# Reading a minibinder interface on PurS

A proline sits at the heart of this site, where a loop of the target runs into a helix. The target is PurS, a subunit of phosphoribosylformylglycinamidine synthase from Actinomycetota, and a 93-residue minibinder meets it with its fourth strand and first helix.

Target sequence: MPTILVEVMPKAELLDPQGKAVSGALTRLGKSEFTDVRIGKRFELTVDGPITDAIRADVQHIADEILSNSVIEDVVAITYPEAE

Starting binder: SYYDLDLIKVVKVDDPHFILTVKFYLGPDKKDPNRIRVIAVVEIKKKGGDPSTIIEEEYFLTIPATGKQDDVDALKNLYLAGALLRALLEFGQ

Every structure here, and every verdict on binding, comes from prediction rather than measurement. Each variant is made from, and compared with, the best design so far, which I call the working design.

## E90K

Glu90, on the binder's helix, forms a salt bridge with target Arg28. Relative to the starting design, lysine here seems to strongly disfavor the modelled complex. No reliable pose emerges, but the likely trouble is that attraction becomes repulsion between two positive charges.

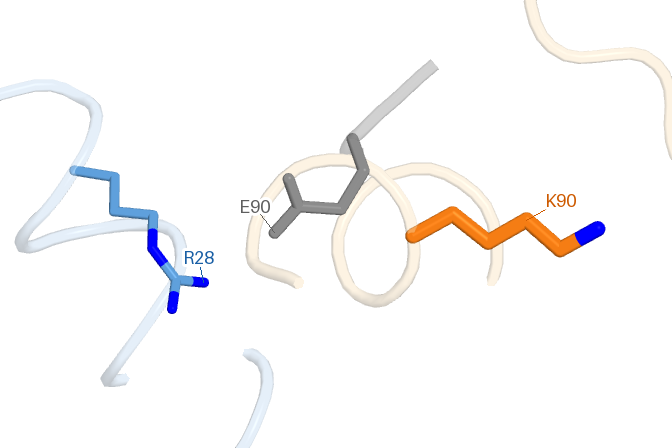
E90K beside target Arg28, with the old side chain gray, the new one orange and the target blue. These views use one predicted model apiece and draw its polar contacts as dashes; some don't hold up in repeat predictions, and the text doesn't count them.

## E90L

The same partner of target Arg28 now becomes leucine. With this mutation, predicted binding is poorer. The pose is again uncertain. Leucine forfeits the salt bridge without adding repulsion, which may be why it costs less than lysine. Glu90 stays.

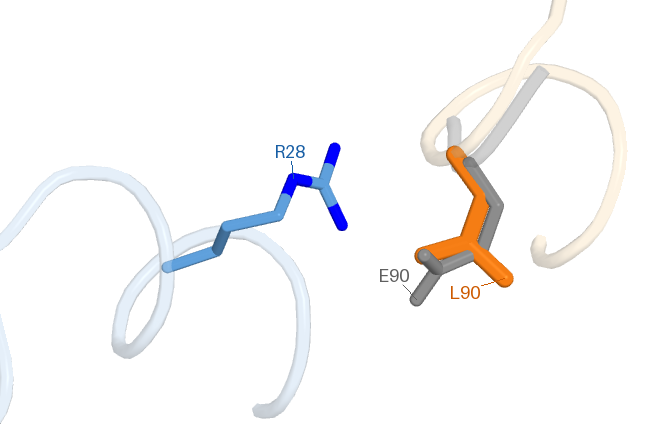
E90L beside target Arg28.

## L61N+D70K

Binder Leu61, on the strand, rests against target Leu14, while Asp70, on the helix, grazes target Asn69. Under L61N+D70K, computed binding is far better, and this becomes the working design.

Asn61 touches target Leu14 and Leu15 and hydrogen-bonds to the Leu15 backbone, while Lys70 stays peripheral. Binder Tyr59 also reaches target Lys20, and Leu75 reaches target Ile72. I suspect the amide helps by satisfying a loop backbone group, though neither mutation is tested alone.

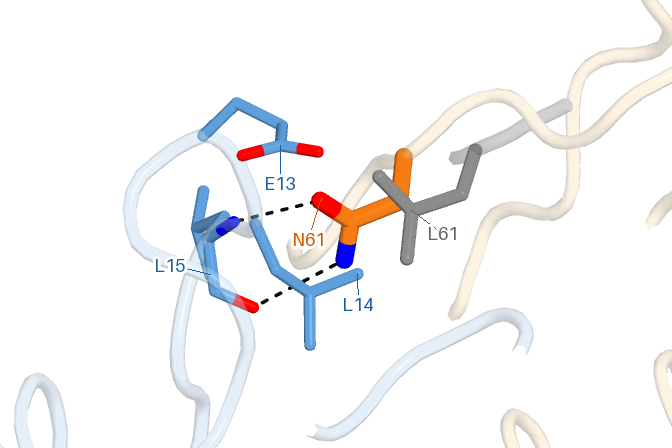
L61N with target Glu13, Leu14 and Leu15.

## I63M+L78F

Ile63 on the binder's strand contacts target Val71, and Leu78 on its helix covers target Pro17 and Gln18. In this model, the pair appears to leave the binder worse at binding.

Met63 keeps its partner, while Phe78 spreads across target Pro10, Asp16, Pro17 and Ile72, leaving Gln18. Binder Tyr59 loses target Lys20. The ring may be too bulky despite its wider reach, or flexible methionine may fit less snugly.

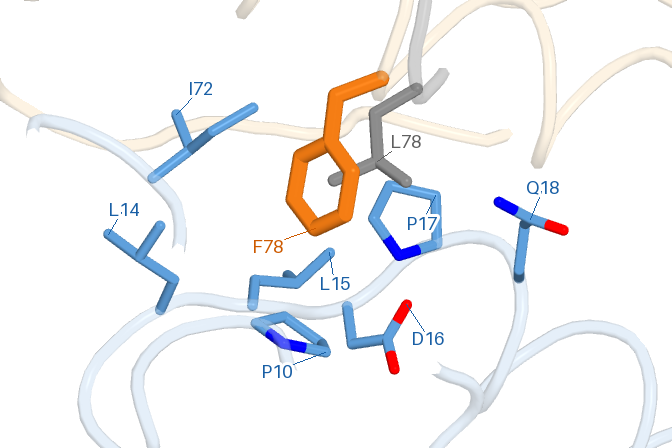
L78F among target Pro10, Asp16, Pro17, Gln18 and Ile72.

## E57F+D71E

On the binder's strand, Glu57 only brushes target Lys20. On its helix, Asp71 hydrogen-bonds to target Asn69 and touches Val71. The prediction for this pair is that it hurts binding badly.

There is no trustworthy pose to inspect. The longer glutamate may misplace the hydrogen bond, or phenylalanine may remove a useful charge near the lysine.

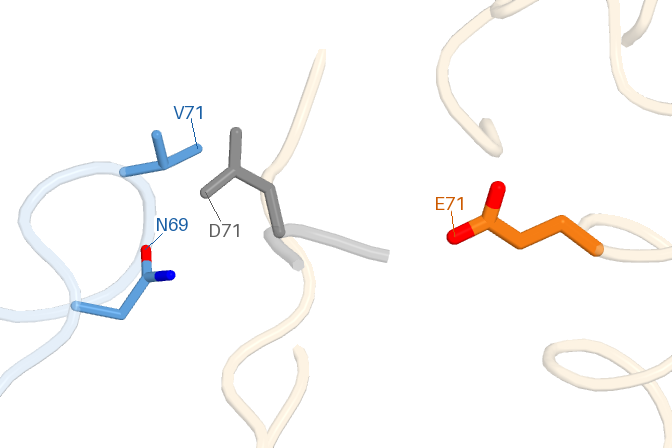
D71E, with the variant laid onto the earlier design's pose, near target Asn69 and Val71.

## Y59I+I63V

Binder Tyr59 lies across target Leu15, Pro17 and Lys20, with Ile63 further along the strand against target Val71. My guess from the model is that these mutations weaken binding greatly.

Ile59 loses the lysine but keeps the other partners, and Val63 holds its contact. Both side chains shrink, so thinner packing is plausible, although the contacts change little for so large a drop.

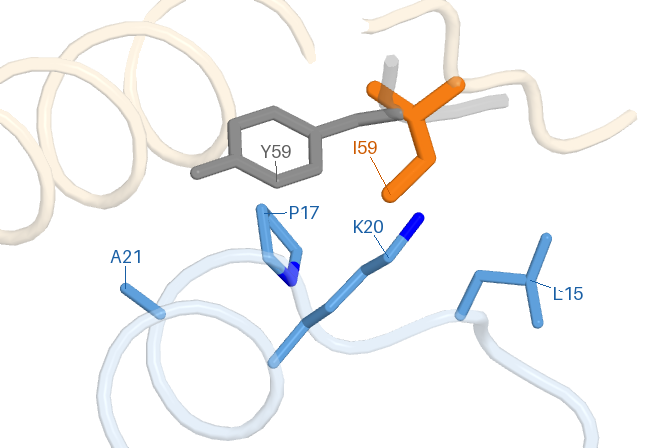
Y59I with target Leu15, Pro17, Lys20 and Ala21.

## A81Y+E90H

On the binder's helix, Ala81 touches target Gln18 and Glu90 pairs with target Arg28. Relative to the working design, A81Y+E90H seems to leave predicted complex formation about the same, and it is not kept.

Tyr81 still meets the glutamine, and His90 hydrogen-bonds to the arginine. Binder Leu75 gains target Leu14 as Tyr59 loses target Lys20. A hydrogen bond may stand in for the salt bridge, unless the two mutations offset each other.

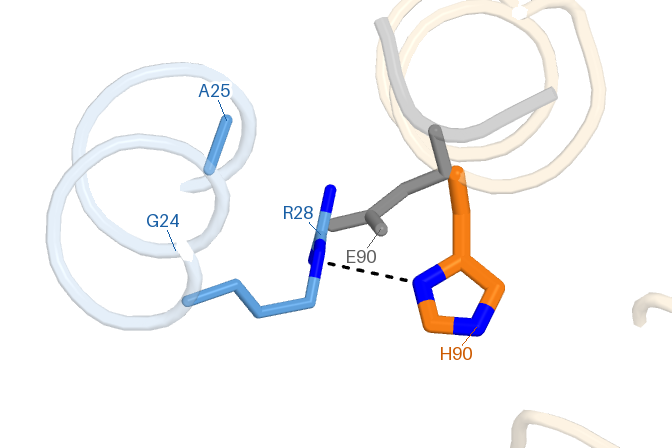
E90H with target Gly24, Ala25 and Arg28.

## N61F+R86W

Binder Asn61 holds the target loop at Leu14 and Leu15, and Arg86, on the helix, leans on target Ala21. If both become aromatic, binding is expected to be poorer.

Phe61 finds no stable contact, and Trp86 hardly reaches the alanine. The binder's helix gains some contact with the loop, but its Tyr59 loses target Leu15 and Lys20, and its Ile63 loses target Val71. The strand seems to loosen, perhaps for want of the asparagine's hydrogen bond.

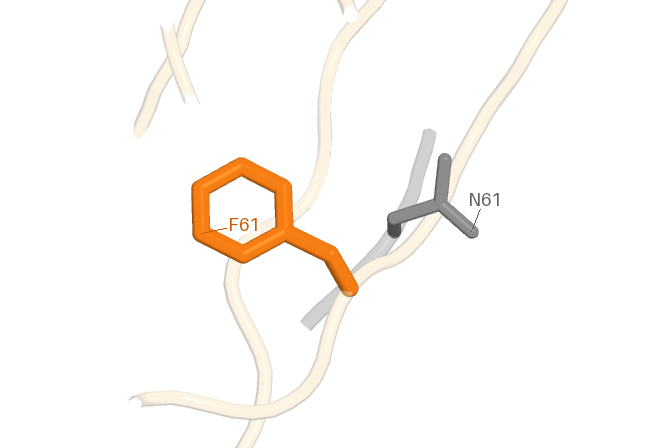
N61F, with the old binder laid onto the new pose and no target residue close enough to draw.

## R86L

Binder Arg86, against target Ala21, now changes alone. Under R86L, predicted binding is better, and the mutation joins the working design.

Leu86 keeps the alanine contact, although packing lapses between binder Tyr59, Leu89 and Glu90 and target Lys20, Ala25 and Arg28, respectively. The salt bridge survives. In the starting model Arg86 lies near target Arg28, so leucine probably relieves repulsion while suiting a small nonpolar partner.

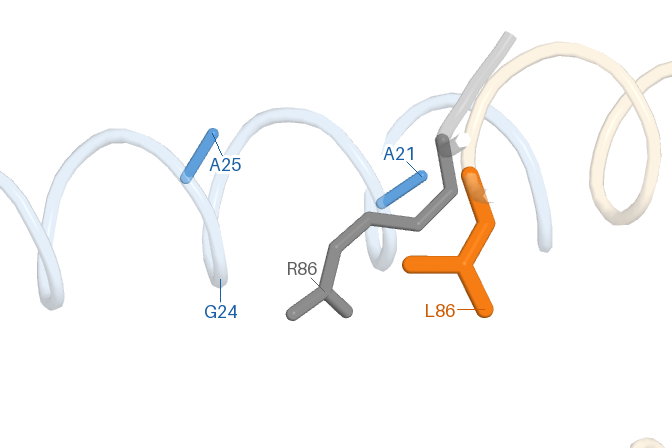
R86L with target Ala21, Gly24 and Ala25.

## N61R+L86P

Binder Asn61 bonds to the backbone of target Leu15, and Leu86 covers target Ala21. In this model, replacing them with arginine and proline appears to make binding far worse.

No dependable pose results. Proline probably disrupts the binder's helix, and arginine is likely too long to reproduce the asparagine's bond. Either could suffice.

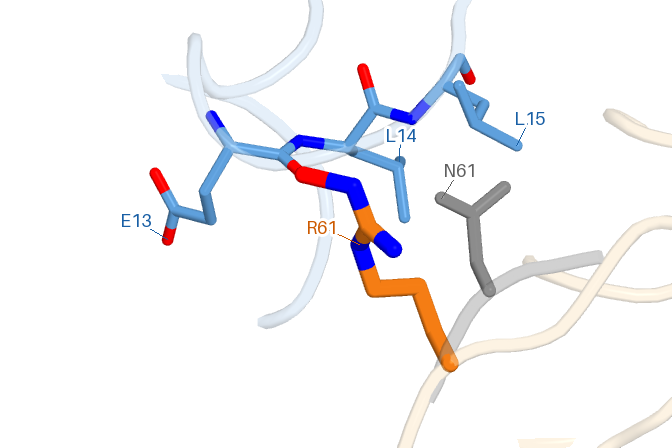
N61R with target Glu13, Leu14 and Leu15.

## Y59M+K70Y

Binder Tyr59 sits on target Leu15 and Pro17, while Lys70 skims target Asn69. The computed verdict is that this pair seems to hurt binding.

Both replacements keep the same partners. Elsewhere, binder Glu57 and Ala74 lose packing against target Lys20 and Ile72, respectively, while Glu90 regains it against target Arg28. As with isoleucine, losing the ring at position 59 may matter, but again a second mutation clouds the reading.

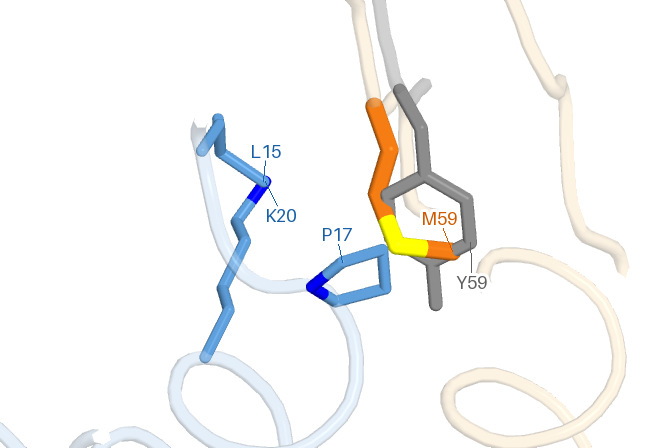
Y59M with target Leu15, Pro17 and Lys20.

## L85R+L89R

Where the two helices meet, binder Leu85 contacts target Gln18 and Ala21, and Leu89 contacts target Ala21 and Val22. Going by the prediction, arginines at both positions weaken binding.

Arg85 keeps its partners and adds a hydrogen bond to the glutamine, but Arg89 shifts to target Ala25, and binder Leu86 leaves target Ala21. The new bond apparently cannot repay the lost nonpolar packing.

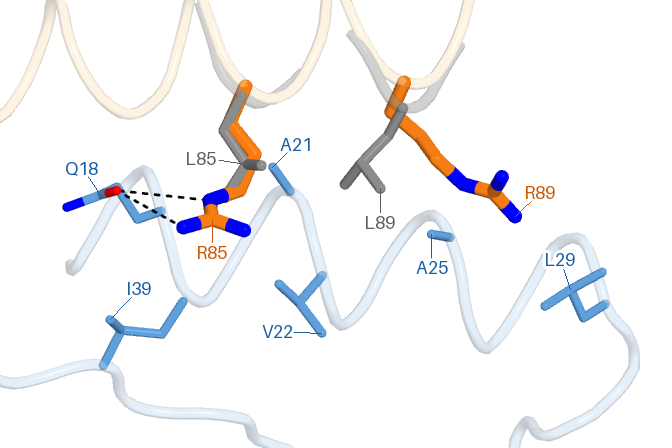
L85R+L89R facing target Gln18, Ala21, Val22 and Ala25.

## L89A+E90D

Binder Leu89 covers target Ala21 and Val22, next to Glu90's bridge with target Arg28. Relative to the working design, shortening both seems to disfavor the modelled complex.

Asp90 preserves the bridge, whereas Ala89 makes no lasting contact and binder Leu86 loses target Ala21. That points toward missing bulk at position 89, without clearing aspartate.

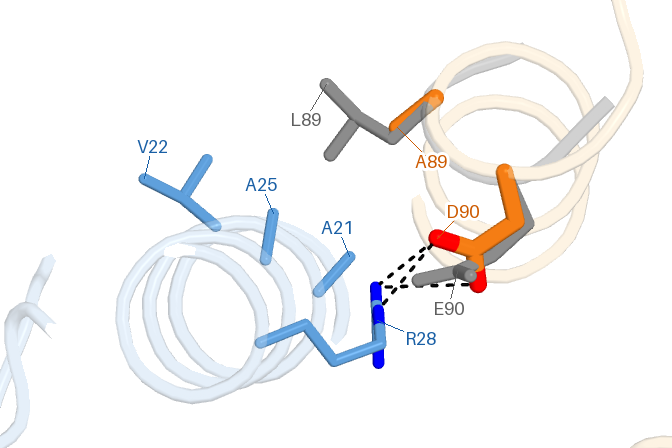
L89A+E90D with target Ala21, Val22, Ala25 and Arg28.

## F60D+G67A

Phe60 on the binder's strand just grazes target Leu15, and Gly67, in a binder loop, has no consistent target partner. If both are changed, binding is predicted to be better, and the pair is carried forward.

Asp60 and Ala67 remain just as peripheral, and binder Ala74 loses target Ile72. The contacts do not explain this gain.

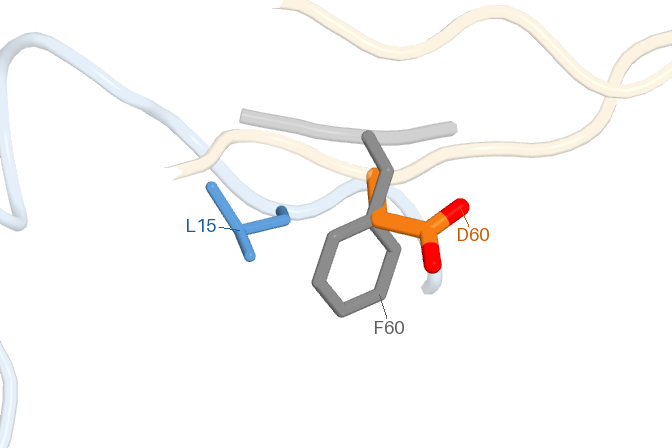
F60D near target Leu15.

## E58R

Glu58, on the binder's strand, makes a backbone hydrogen bond with target Lys20. Under E58R, computed binding is essentially unaffected, so glutamate stays.

Arg58 only brushes the lysine, suggesting that this bond contributes little.

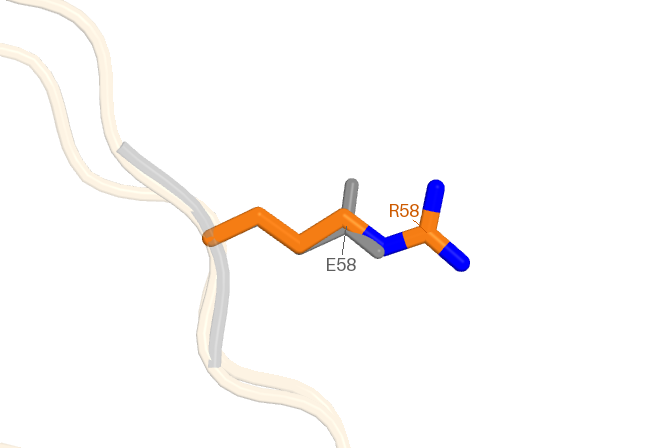
E58R, with no target residue close enough to draw.

## I63W+A81N

Binder Ile63 rests on target Val71, and Ala81 on target Gln18. In this model, I63W+A81N appears to leave the binder much worse at binding.

Both contacts persist and Trp63 adds target Leu14, but target Asn69 loses its hydrogen bond with binder Asp71 and its packing with binder Ala74. The large indole may wedge this end apart, though Asn81 could share the blame.

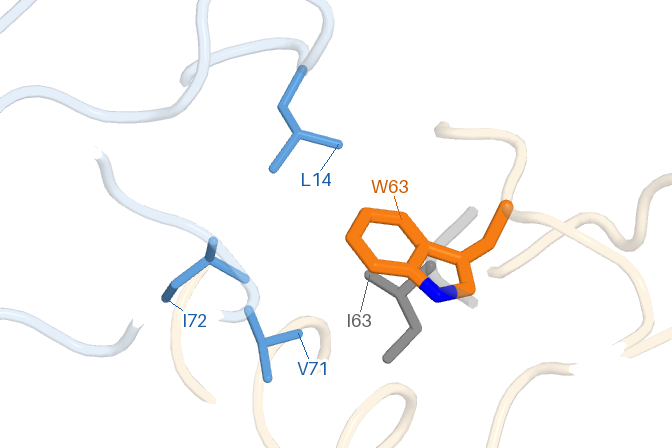
I63W with target Leu14, Val71 and Ile72.

## L89Y

Binder Leu89, against target Ala21 and Val22, becomes tyrosine. My reading of the prediction is that binding is about unchanged, and leucine stays.

Tyr89 keeps both partners and adds target Ala25, while binder Leu86 loses target Ala21, perhaps an even trade.

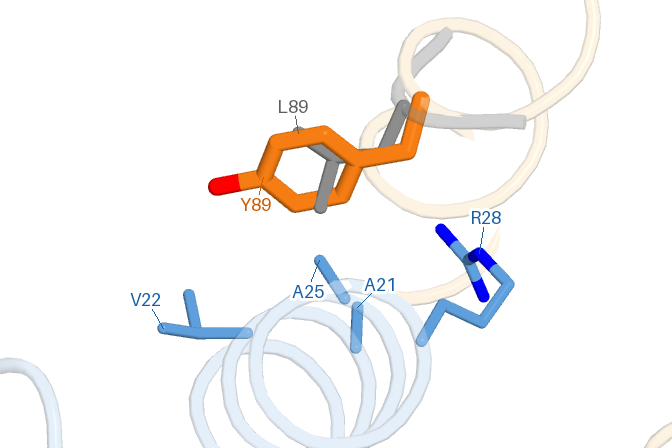
L89Y with target Ala21, Val22, Ala25 and Arg28.

## L61N+D70K+R86L+F60D+G67A

The best design overall carries these five mutations and is predicted to bind far better than the start.

Final binder: SYYDLDLIKVVKVDDPHFILTVKFYLGPDKKDPNRIRVIAVVEIKKKGGDPSTIIEEEYDNTIPATAKQKDVDALKNLYLAGALLLALLEFGQ

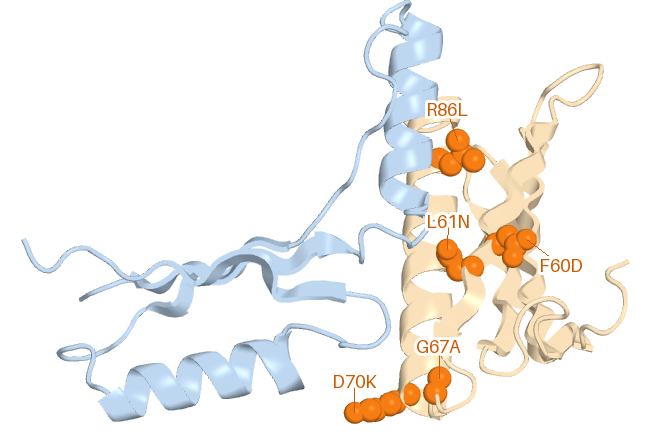
The final complex, with the target pale blue, the binder pale orange and side chains that differ from the start as orange spheres.

## What this target wants

The predictions favor nonpolar cover around target Pro17, supplied by binder Tyr59, Leu78 and Tyr79. Along target Ala21 and Val22, they favor leucines at binder positions 85, 86 and 89, with tyrosine tolerated at 89.

Around that core they favor well-placed polar groups: Asn61 for the backbone of target Leu15, Asp71 for target Asn69, and Glu90, or possibly histidine, for target Arg28. Binder Ile63 suits target Val71, and Glu57 forms a salt bridge with target Lys20 in the final model. Binder Asp60 and Ala67 are favored together, for reasons unclear.

The clearest thing to avoid is positive charge near target Arg28, at binder position 90 or 86. Paired mutations also argue, less directly, against losing the ring at 59, large residues at 61, replacing Ile63, enlarging 71 or 78, arginines at 85 and 89, alanine at 89, and proline within the helix.